The target was a WapI family immunity protein from Pseudomonadota, possibly a single domain of it. Its site comprised a helical surface, a neighbouring strand and loop, and the C-terminal tail.

Target sequence: MPSFSLGSSETEKVAVTVRNYERAATGDYHDDNWLSVRVEVSAGAFSGKFDAAFLTEDFVGFREQLGALYDSLKGEANFATLEEQLSIRVVGDGRGGLTVTGEAIDQPSIGNKLAFAFAFDQTSLAPVLRELDEITSSFPIRGA

Starting nanobody (VHH) sequence: EVQLVESGGGLVQAGGSLRLSCVASGITVSTSYLAWYRQPPGNERDWVATIYKDTTFYADSVKGRFTVSRDNAKNTLYLQMNSLEPEDTATYYCWDNFRNIWGQGTLVTVSS

This is the structural model for those sequences.
Amino acid sequence: MPSFSLGSSETEKVAVTVRNYERAATGDYHDDNWLSVRVEVSAGAFSGKFDAAFLTEDFVGFREQLGALYDSLKGEANFATLEEQLSIRVVGDGRGGLTVTGEAIDQPSIGNKLAFAFAFDQTSLAPVLRELDEITSSFPIRGA
Amino acid sequence: EVQLVESGGGLVQAGGSLRLSCVASGITVSTSYLAWYRQPPGNERDWVATIYKDTTFYADSVKGRFTVSRDNAKNTLYLQMNSLEPEDTATYYCWDNFRNIWGQGTLVTVSS
């Protein structure tokens, strides 16, 4: 099961593992692109894991943005989800330093919230980009 | 700061046409993953159409009647709605996937 992970240590990281499409293709773009995922967060003394559903387009969009950040060293990349269960913001300082911030909510709307933040190095993005490429090639956007 | 501002909603008779606009700031429409959603009164938001780069997708209920497009010079997303039906009555929202940002919405009312 392909996954991406952003992390500076075993106690400061966020990982998303893609299990499968939520359902067999029906020819409806919106319904056919939900992915069953596992989210794991370690934020110092706090950690959590939960299941969620994210869209194929969430991974495609993050890969595009993170690639641009990797090339230019500045700007930001966002992983945001329709049901708001995970948000990740990666911001470059223009000199190869990155700040990762985000929030995870274990259930939509009513869940417990875990906020996280850690530093990350631009040279450590290359593995993440390869991980996202594996996700998007294994689970492509399905068109009607 | 990222903002999406919809406009062009209003009251229209069945069979009529309307064009909605979504003016974006803080993002570049030509490279963004954008969509239109609608929320009928008392109901959940329903997906209407998506545009990303040169690819568009439409909900079955609007195929052939609605067209999503953009004007890169004006940084604006459009929804052209033709052959409107009372069932198209809803608040229409534009949405940016990258940041999960919604506009404020514009109300479309289709009378019989």

All structures and binding outcomes here were computed, not measured. Numbering is sequential along each chain.

Initially, the binder's CDR1 and CDR2 faced target Tyr29, Glu57, Val60, Glu64 and the tail, while CDR3 reached from target Glu57 and Gln65 across to Glu76 through Leu82. Each step made one swap in the best design so far.

The first step, F57L, changed a CDR2 ring that rested on target Tyr29 and Gly143. The predicted binding outlook was strongly negative. The variant could not be placed reliably on the target, suggesting that branched leucine was a poor substitute for a flat aromatic face.

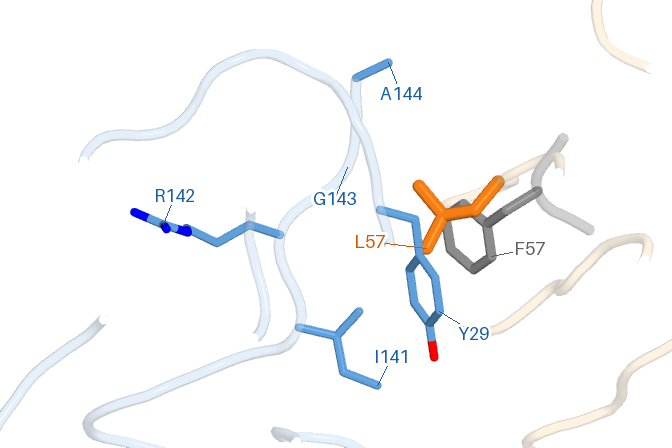
F57L, with the old side chain in gray, the new one in orange, and target residues including Tyr29, Ile141 and Gly143 in blue. Dashes in these pictures mark polar contacts in a single prediction; the text counts only contacts that most of the models share.

Y33W replaced the CDR1 tyrosine that hydrogen-bonded to target Tyr29 and lay against Glu57, Val60 and Ile141. The variant was predicted to bind about as strongly as the starting design, which was retained. Tryptophan kept the packing partners and hydrogen-bonded to Glu57 instead, while binder Tyr52 lost touch with target Val60, and binder Trp95 with target Glu57. Gains and losses may have cancelled.

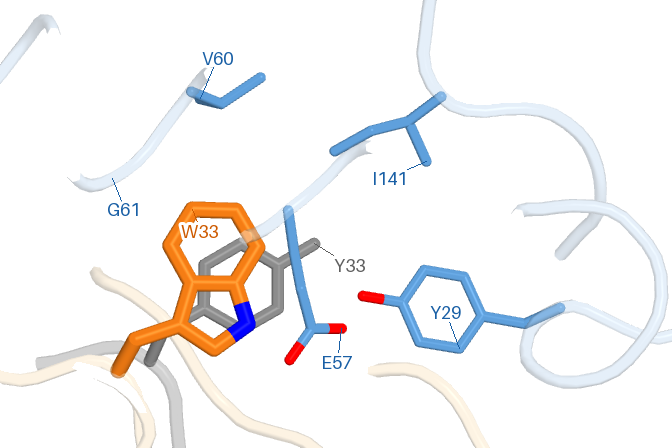
Y33W beside target Tyr29, Glu57, Val60 and Ile141.

F98Q altered a CDR3 residue that covered target Gly61 and Gln65. For modelled binding, the swap was inconsequential, and it was not kept. Glutamine held both contacts, hydrogen-bonded to the backbone of target Asn78 and formed a main-chain hydrogen bond with Ala80. Binder Trp95 lost its contact with target Glu57, perhaps offsetting these additions.

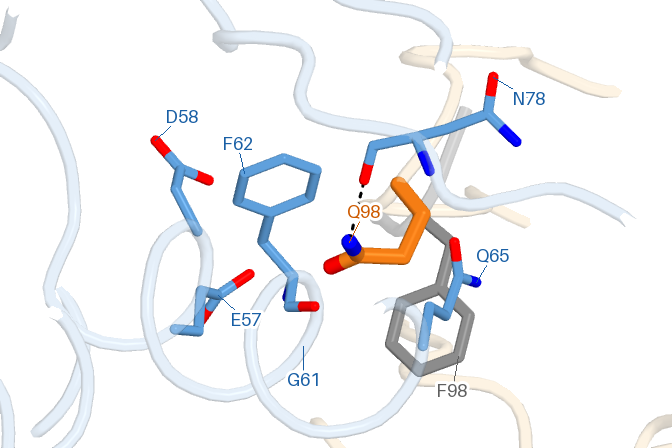
F98Q near target Gly61, Gln65 and Asn78.

Y33F removed the hydroxyl from the tyrosine that bonded to target Tyr29 and touched Glu57, Val60 and Ile141. Predicted binding came out stronger, and Y33F was carried forward. Phenylalanine gave up the hydrogen bond, kept the packing and also reached target Gly61. This largely nonpolar patch may have suited a ring with no hydroxyl to accommodate or strip of water.

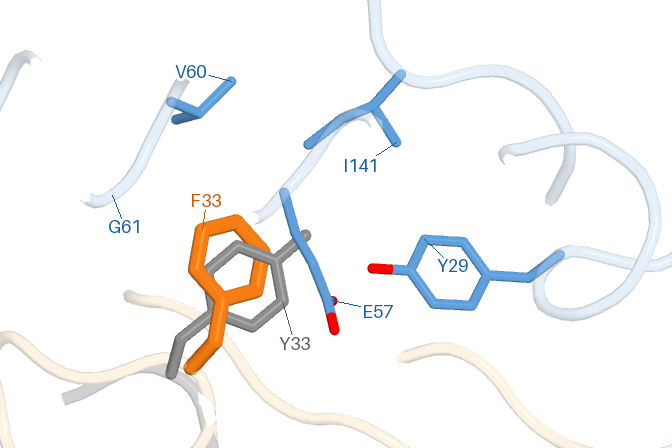
Y33F among target Tyr29, Glu57, Val60, Gly61 and Ile141.

F57N put a small amide in place of the ring that, in the Y33F design, contacted target Tyr29, Ile141, Gly143 and Ala144. The computed outlook for binding was very unfavorable. No dependable complex emerged, plausibly because asparagine was too short and polar to bridge Tyr29 and the tail.

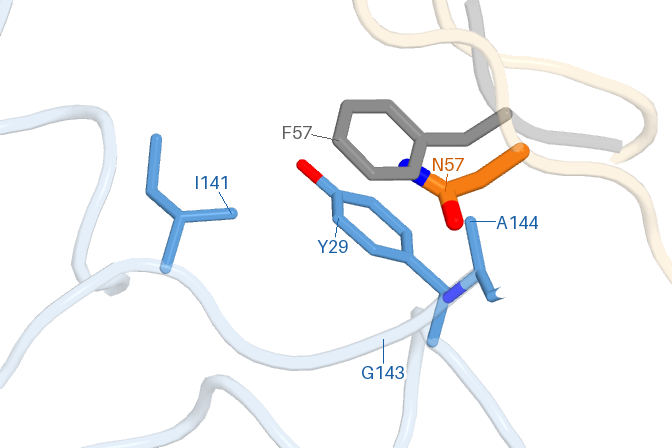
F57N with target Tyr29, Ile141, Gly143 and Ala144.

F57Y added a hydroxyl to the same ring between target Tyr29 and the tail. This variant was expected to bind about as well as the best design so far, and Phe57 stayed. Tyrosine touched target Tyr29, Gly143 and Ala144, though not Ile141. Set beside leucine and asparagine, it pointed to the aromatic ring as the useful feature.

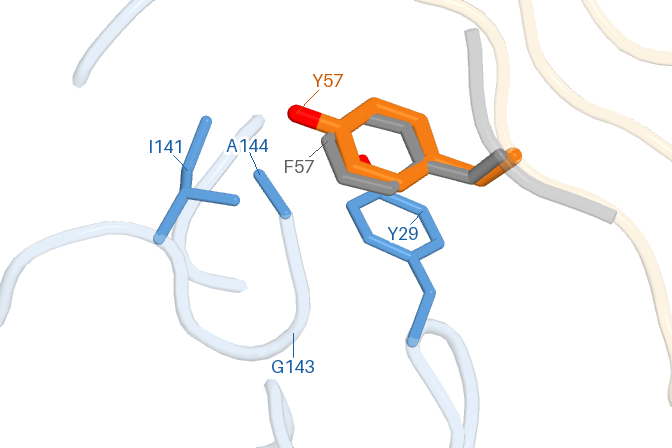
F57Y with target Tyr29, Ile141, Gly143 and Ala144.

N100H exchanged the CDR3 asparagine that hydrogen-bonded to the backbone of target Thr81. The swap was very harmful to predicted binding. The variant's position on the target was uncertain. A backbone partner offers little geometric freedom, and the bulkier imidazole may have been unable to reproduce the amide's bond.

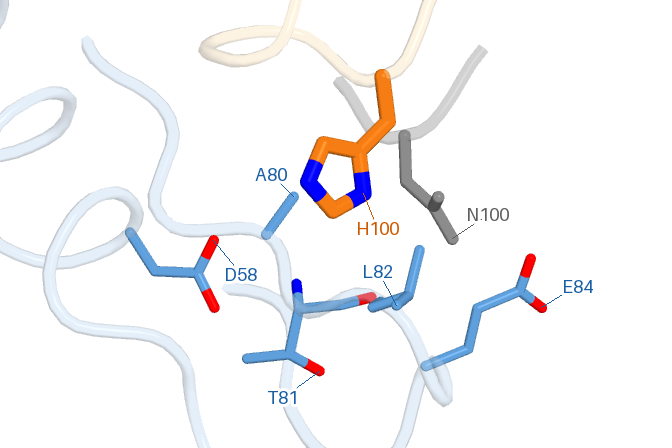
N100H near target Ala80, Thr81 and Leu82.

Y52N shortened a CDR2 side chain that then leaned on target Val60. Modelled binding came out far weaker than for the best design so far. No well-defined arrangement was found, and asparagine probably lacked the reach and nonpolar surface to cover the valine.

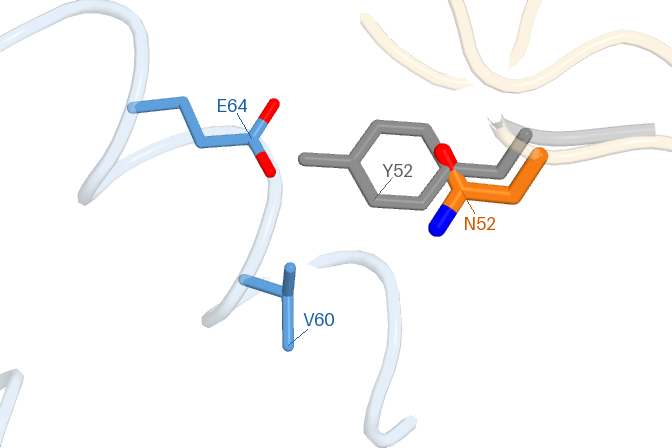
Y52N beside target Val60 and Glu64.

F33H introduced an imidazole where phenylalanine met target Glu57, Val60, Gly61 and Ile141. The predicted effect on binding was strongly negative. The variant had no trustworthy placement, which suggested that aromaticity was insufficient here when the ring was smaller and polar.

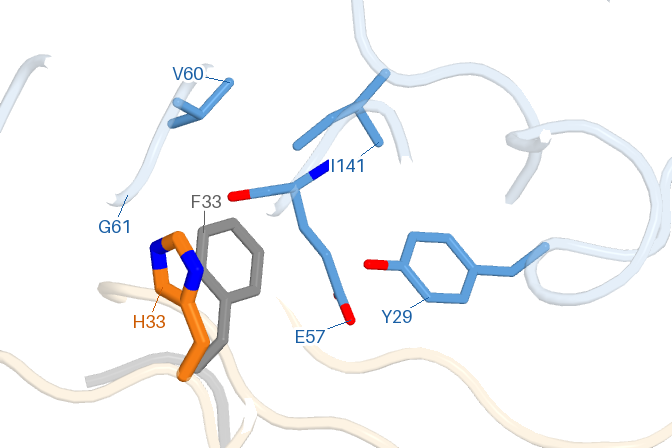
F33H with target Glu57, Val60, Gly61 and Ile141.

F98S removed the CDR3 ring lying over target Gly61 and Gln65. The variant was predicted to bind more strongly than the best design so far, and F98S was carried forward with Y33F. Serine gave up both helix contacts, and its main chain hydrogen-bonded to that of target Ala80. Binder Asn100 gained packing against target Thr81 and Leu82, and binder Tyr52 formed a hydrogen bond to target Glu64, as it had at the start. The small side chain may have let CDR3 settle closer to the strand.

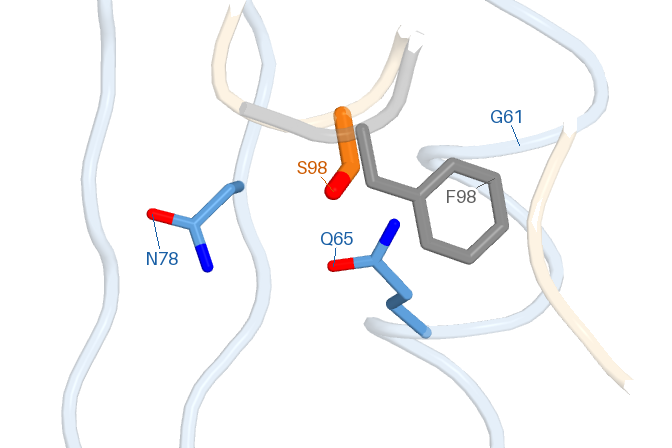
F98S near target Gly61, Gln65 and Asn78.

F33W enlarged the ring seated on target Glu57, Val60, Gly61 and Ile141. For computed binding, this was highly detrimental. Tryptophan kept the other contacts but lost Gly61, and binder Tyr52 again parted from target Val60, consistent with crowding. Tryptophan had earlier matched tyrosine, but here it was compared with the more favorable phenylalanine, in a design that also carried Ser98.

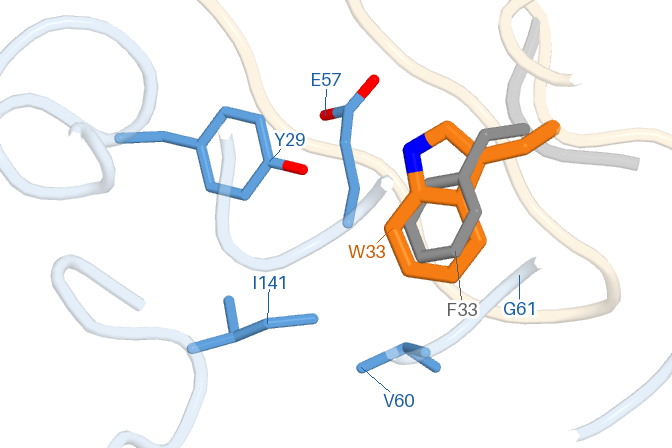
F33W among target Glu57, Val60, Gly61 and Ile141.

S32T added a methyl group to a CDR1 residue with no persistent target contact. Predicted binding came out about equal, and Ser32 was retained. Threonine also made no lasting contact, which probably explained the indifference.

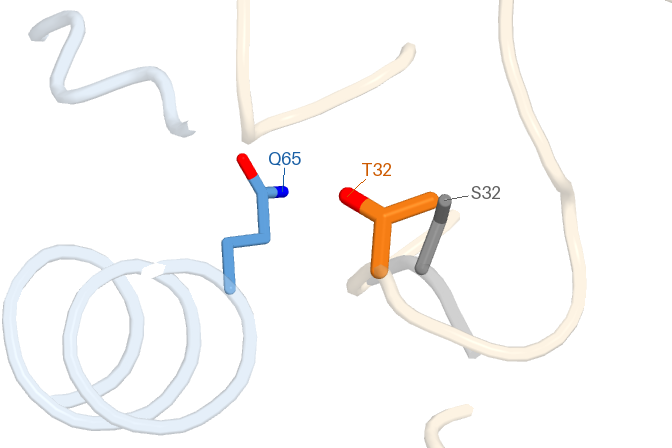
S32T shown with target Gln65.

F33N placed an amide where the phenyl ring touched target Glu57, Val60, Gly61 and Ile141. The modelled binding outlook was much poorer. As with histidine, the complex was ill-defined, supporting the inference that this patch needed a substantial nonpolar partner.

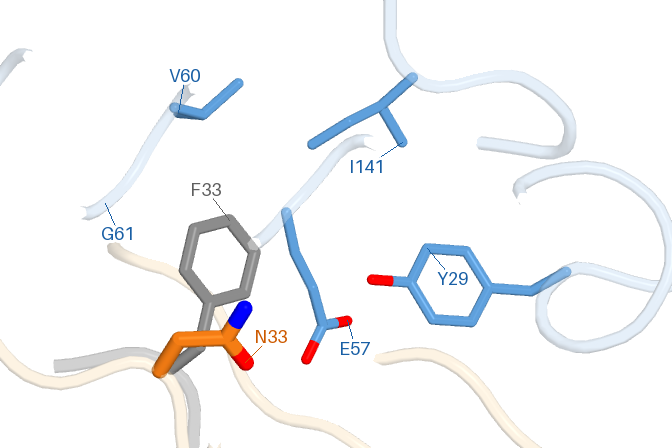
F33N with target Glu57, Val60, Gly61 and Ile141.

F57M substituted a flexible thioether for the ring against target Tyr29, Ile141, Gly143 and Ala144. The variant was expected to bind far less strongly than the best design so far. It gave no reliable binding geometry. Like leucine, methionine was hydrophobic but not flat and rigid, so ring shape seemed to matter.

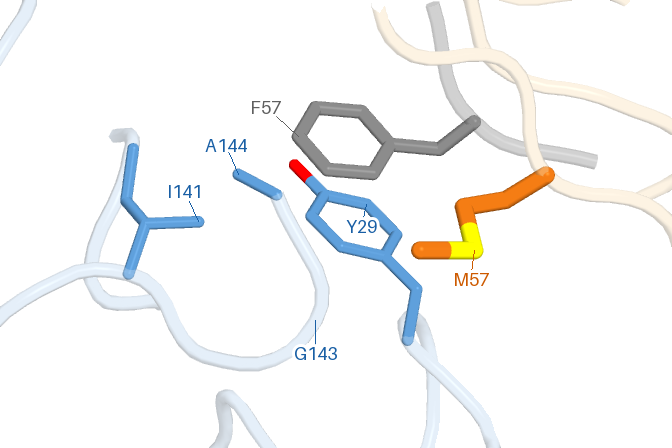
F57M with target Tyr29, Ile141, Gly143 and Ala144.

S98Y put a phenol on the residue whose main chain bonded to target Ala80. The swap was harmful to predicted binding. Tyrosine lay on target Gly61 and Gln65, as phenylalanine had, and the Ala80 bond disappeared. A ring here apparently favored helix contact at the expense of strand pairing, which glutamine and serine had both allowed.

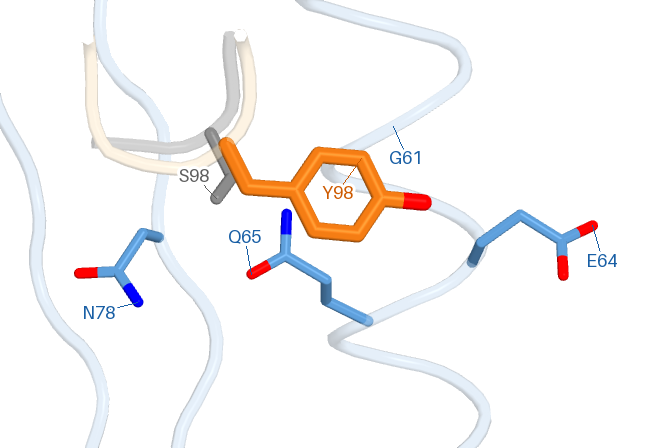
S98Y near target Gly61, Glu64, Gln65 and Asn78.

N97V replaced the CDR3 asparagine that sat against target Glu57 and hydrogen-bonded to both Glu57 and Asp58. Computed binding came out far weaker. No credible complex was obtained, probably because valine's side chain could donate no hydrogen bond to the two acidic residues.

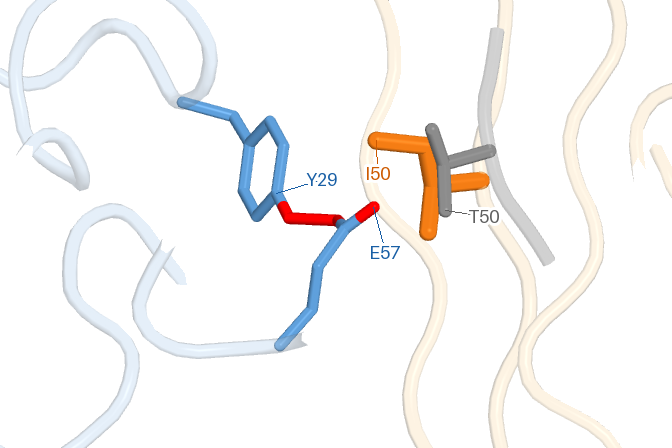
T50I beside target Tyr29 and Glu57.



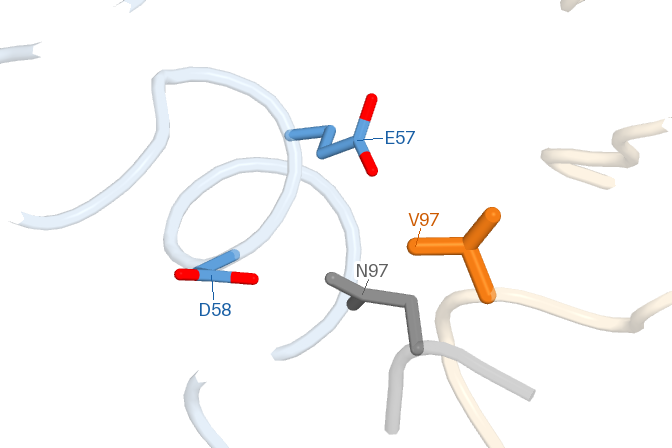
N97V beside target Glu57 and Asp58.

Immediately before N97V, the step T50I had changed the CDR2 threonine that touched target Tyr29. Its predicted binding outlook was also strongly negative. That variant could not be positioned with confidence, and the contacts did not reveal whether added bulk or the lost hydroxyl was responsible. Neither swap was kept.

The best design overall was Y33F/F98S, which had a confidently modelled interface and was predicted to bind far better than the starting nanobody.

Final sequence: EVQLVESGGGLVQAGGSLRLSCVASGITVSTSFLAWYRQPPGNERDWVATIYKDTTFYADSVKGRFTVSRDNAKNTLYLQMNSLEPEDTATYYCWDNSRNIWGQGTLVTVSS

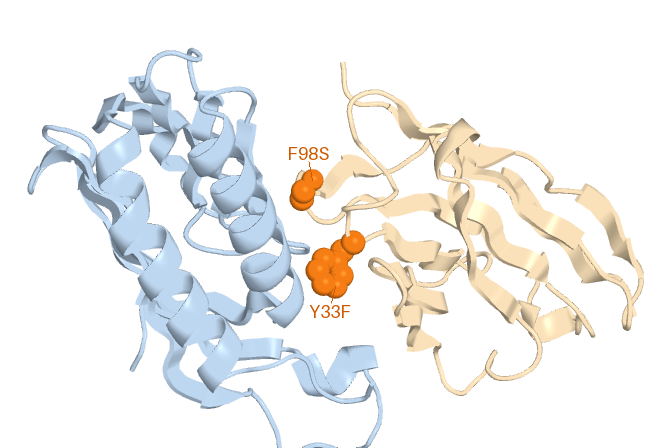
The final complex, with the target in pale blue, the binder in pale orange and the Y33F/F98S side chains as orange spheres.

The predictions favored a binder with aromatic residues over the target's helical surface and tail. Binder position 33 did best with phenylalanine against target Val60, Gly61 and Ile141; tyrosine and tryptophan were poorer, and histidine and asparagine were poorly tolerated. Position 57 needed phenylalanine or tyrosine against target Tyr29 and the tail, rather than leucine, methionine or asparagine. Tyrosine was preferred to asparagine at 52, and threonine to isoleucine at 50.

In CDR3, the predictions favored compact polar residues: Asn97 for target Glu57 and Asp58, Ser98 to allow backbone pairing with target Ala80, and Asn100 for the backbone of target Thr81. They argued against valine at 97, a ring at 98 and histidine at 100. Salt bridges from binder Lys53 and Arg99 to target Glu64 and Glu76, and packing by binder Trp47, Trp95 and Trp102, completed the modelled interface, although no swap tested their importance.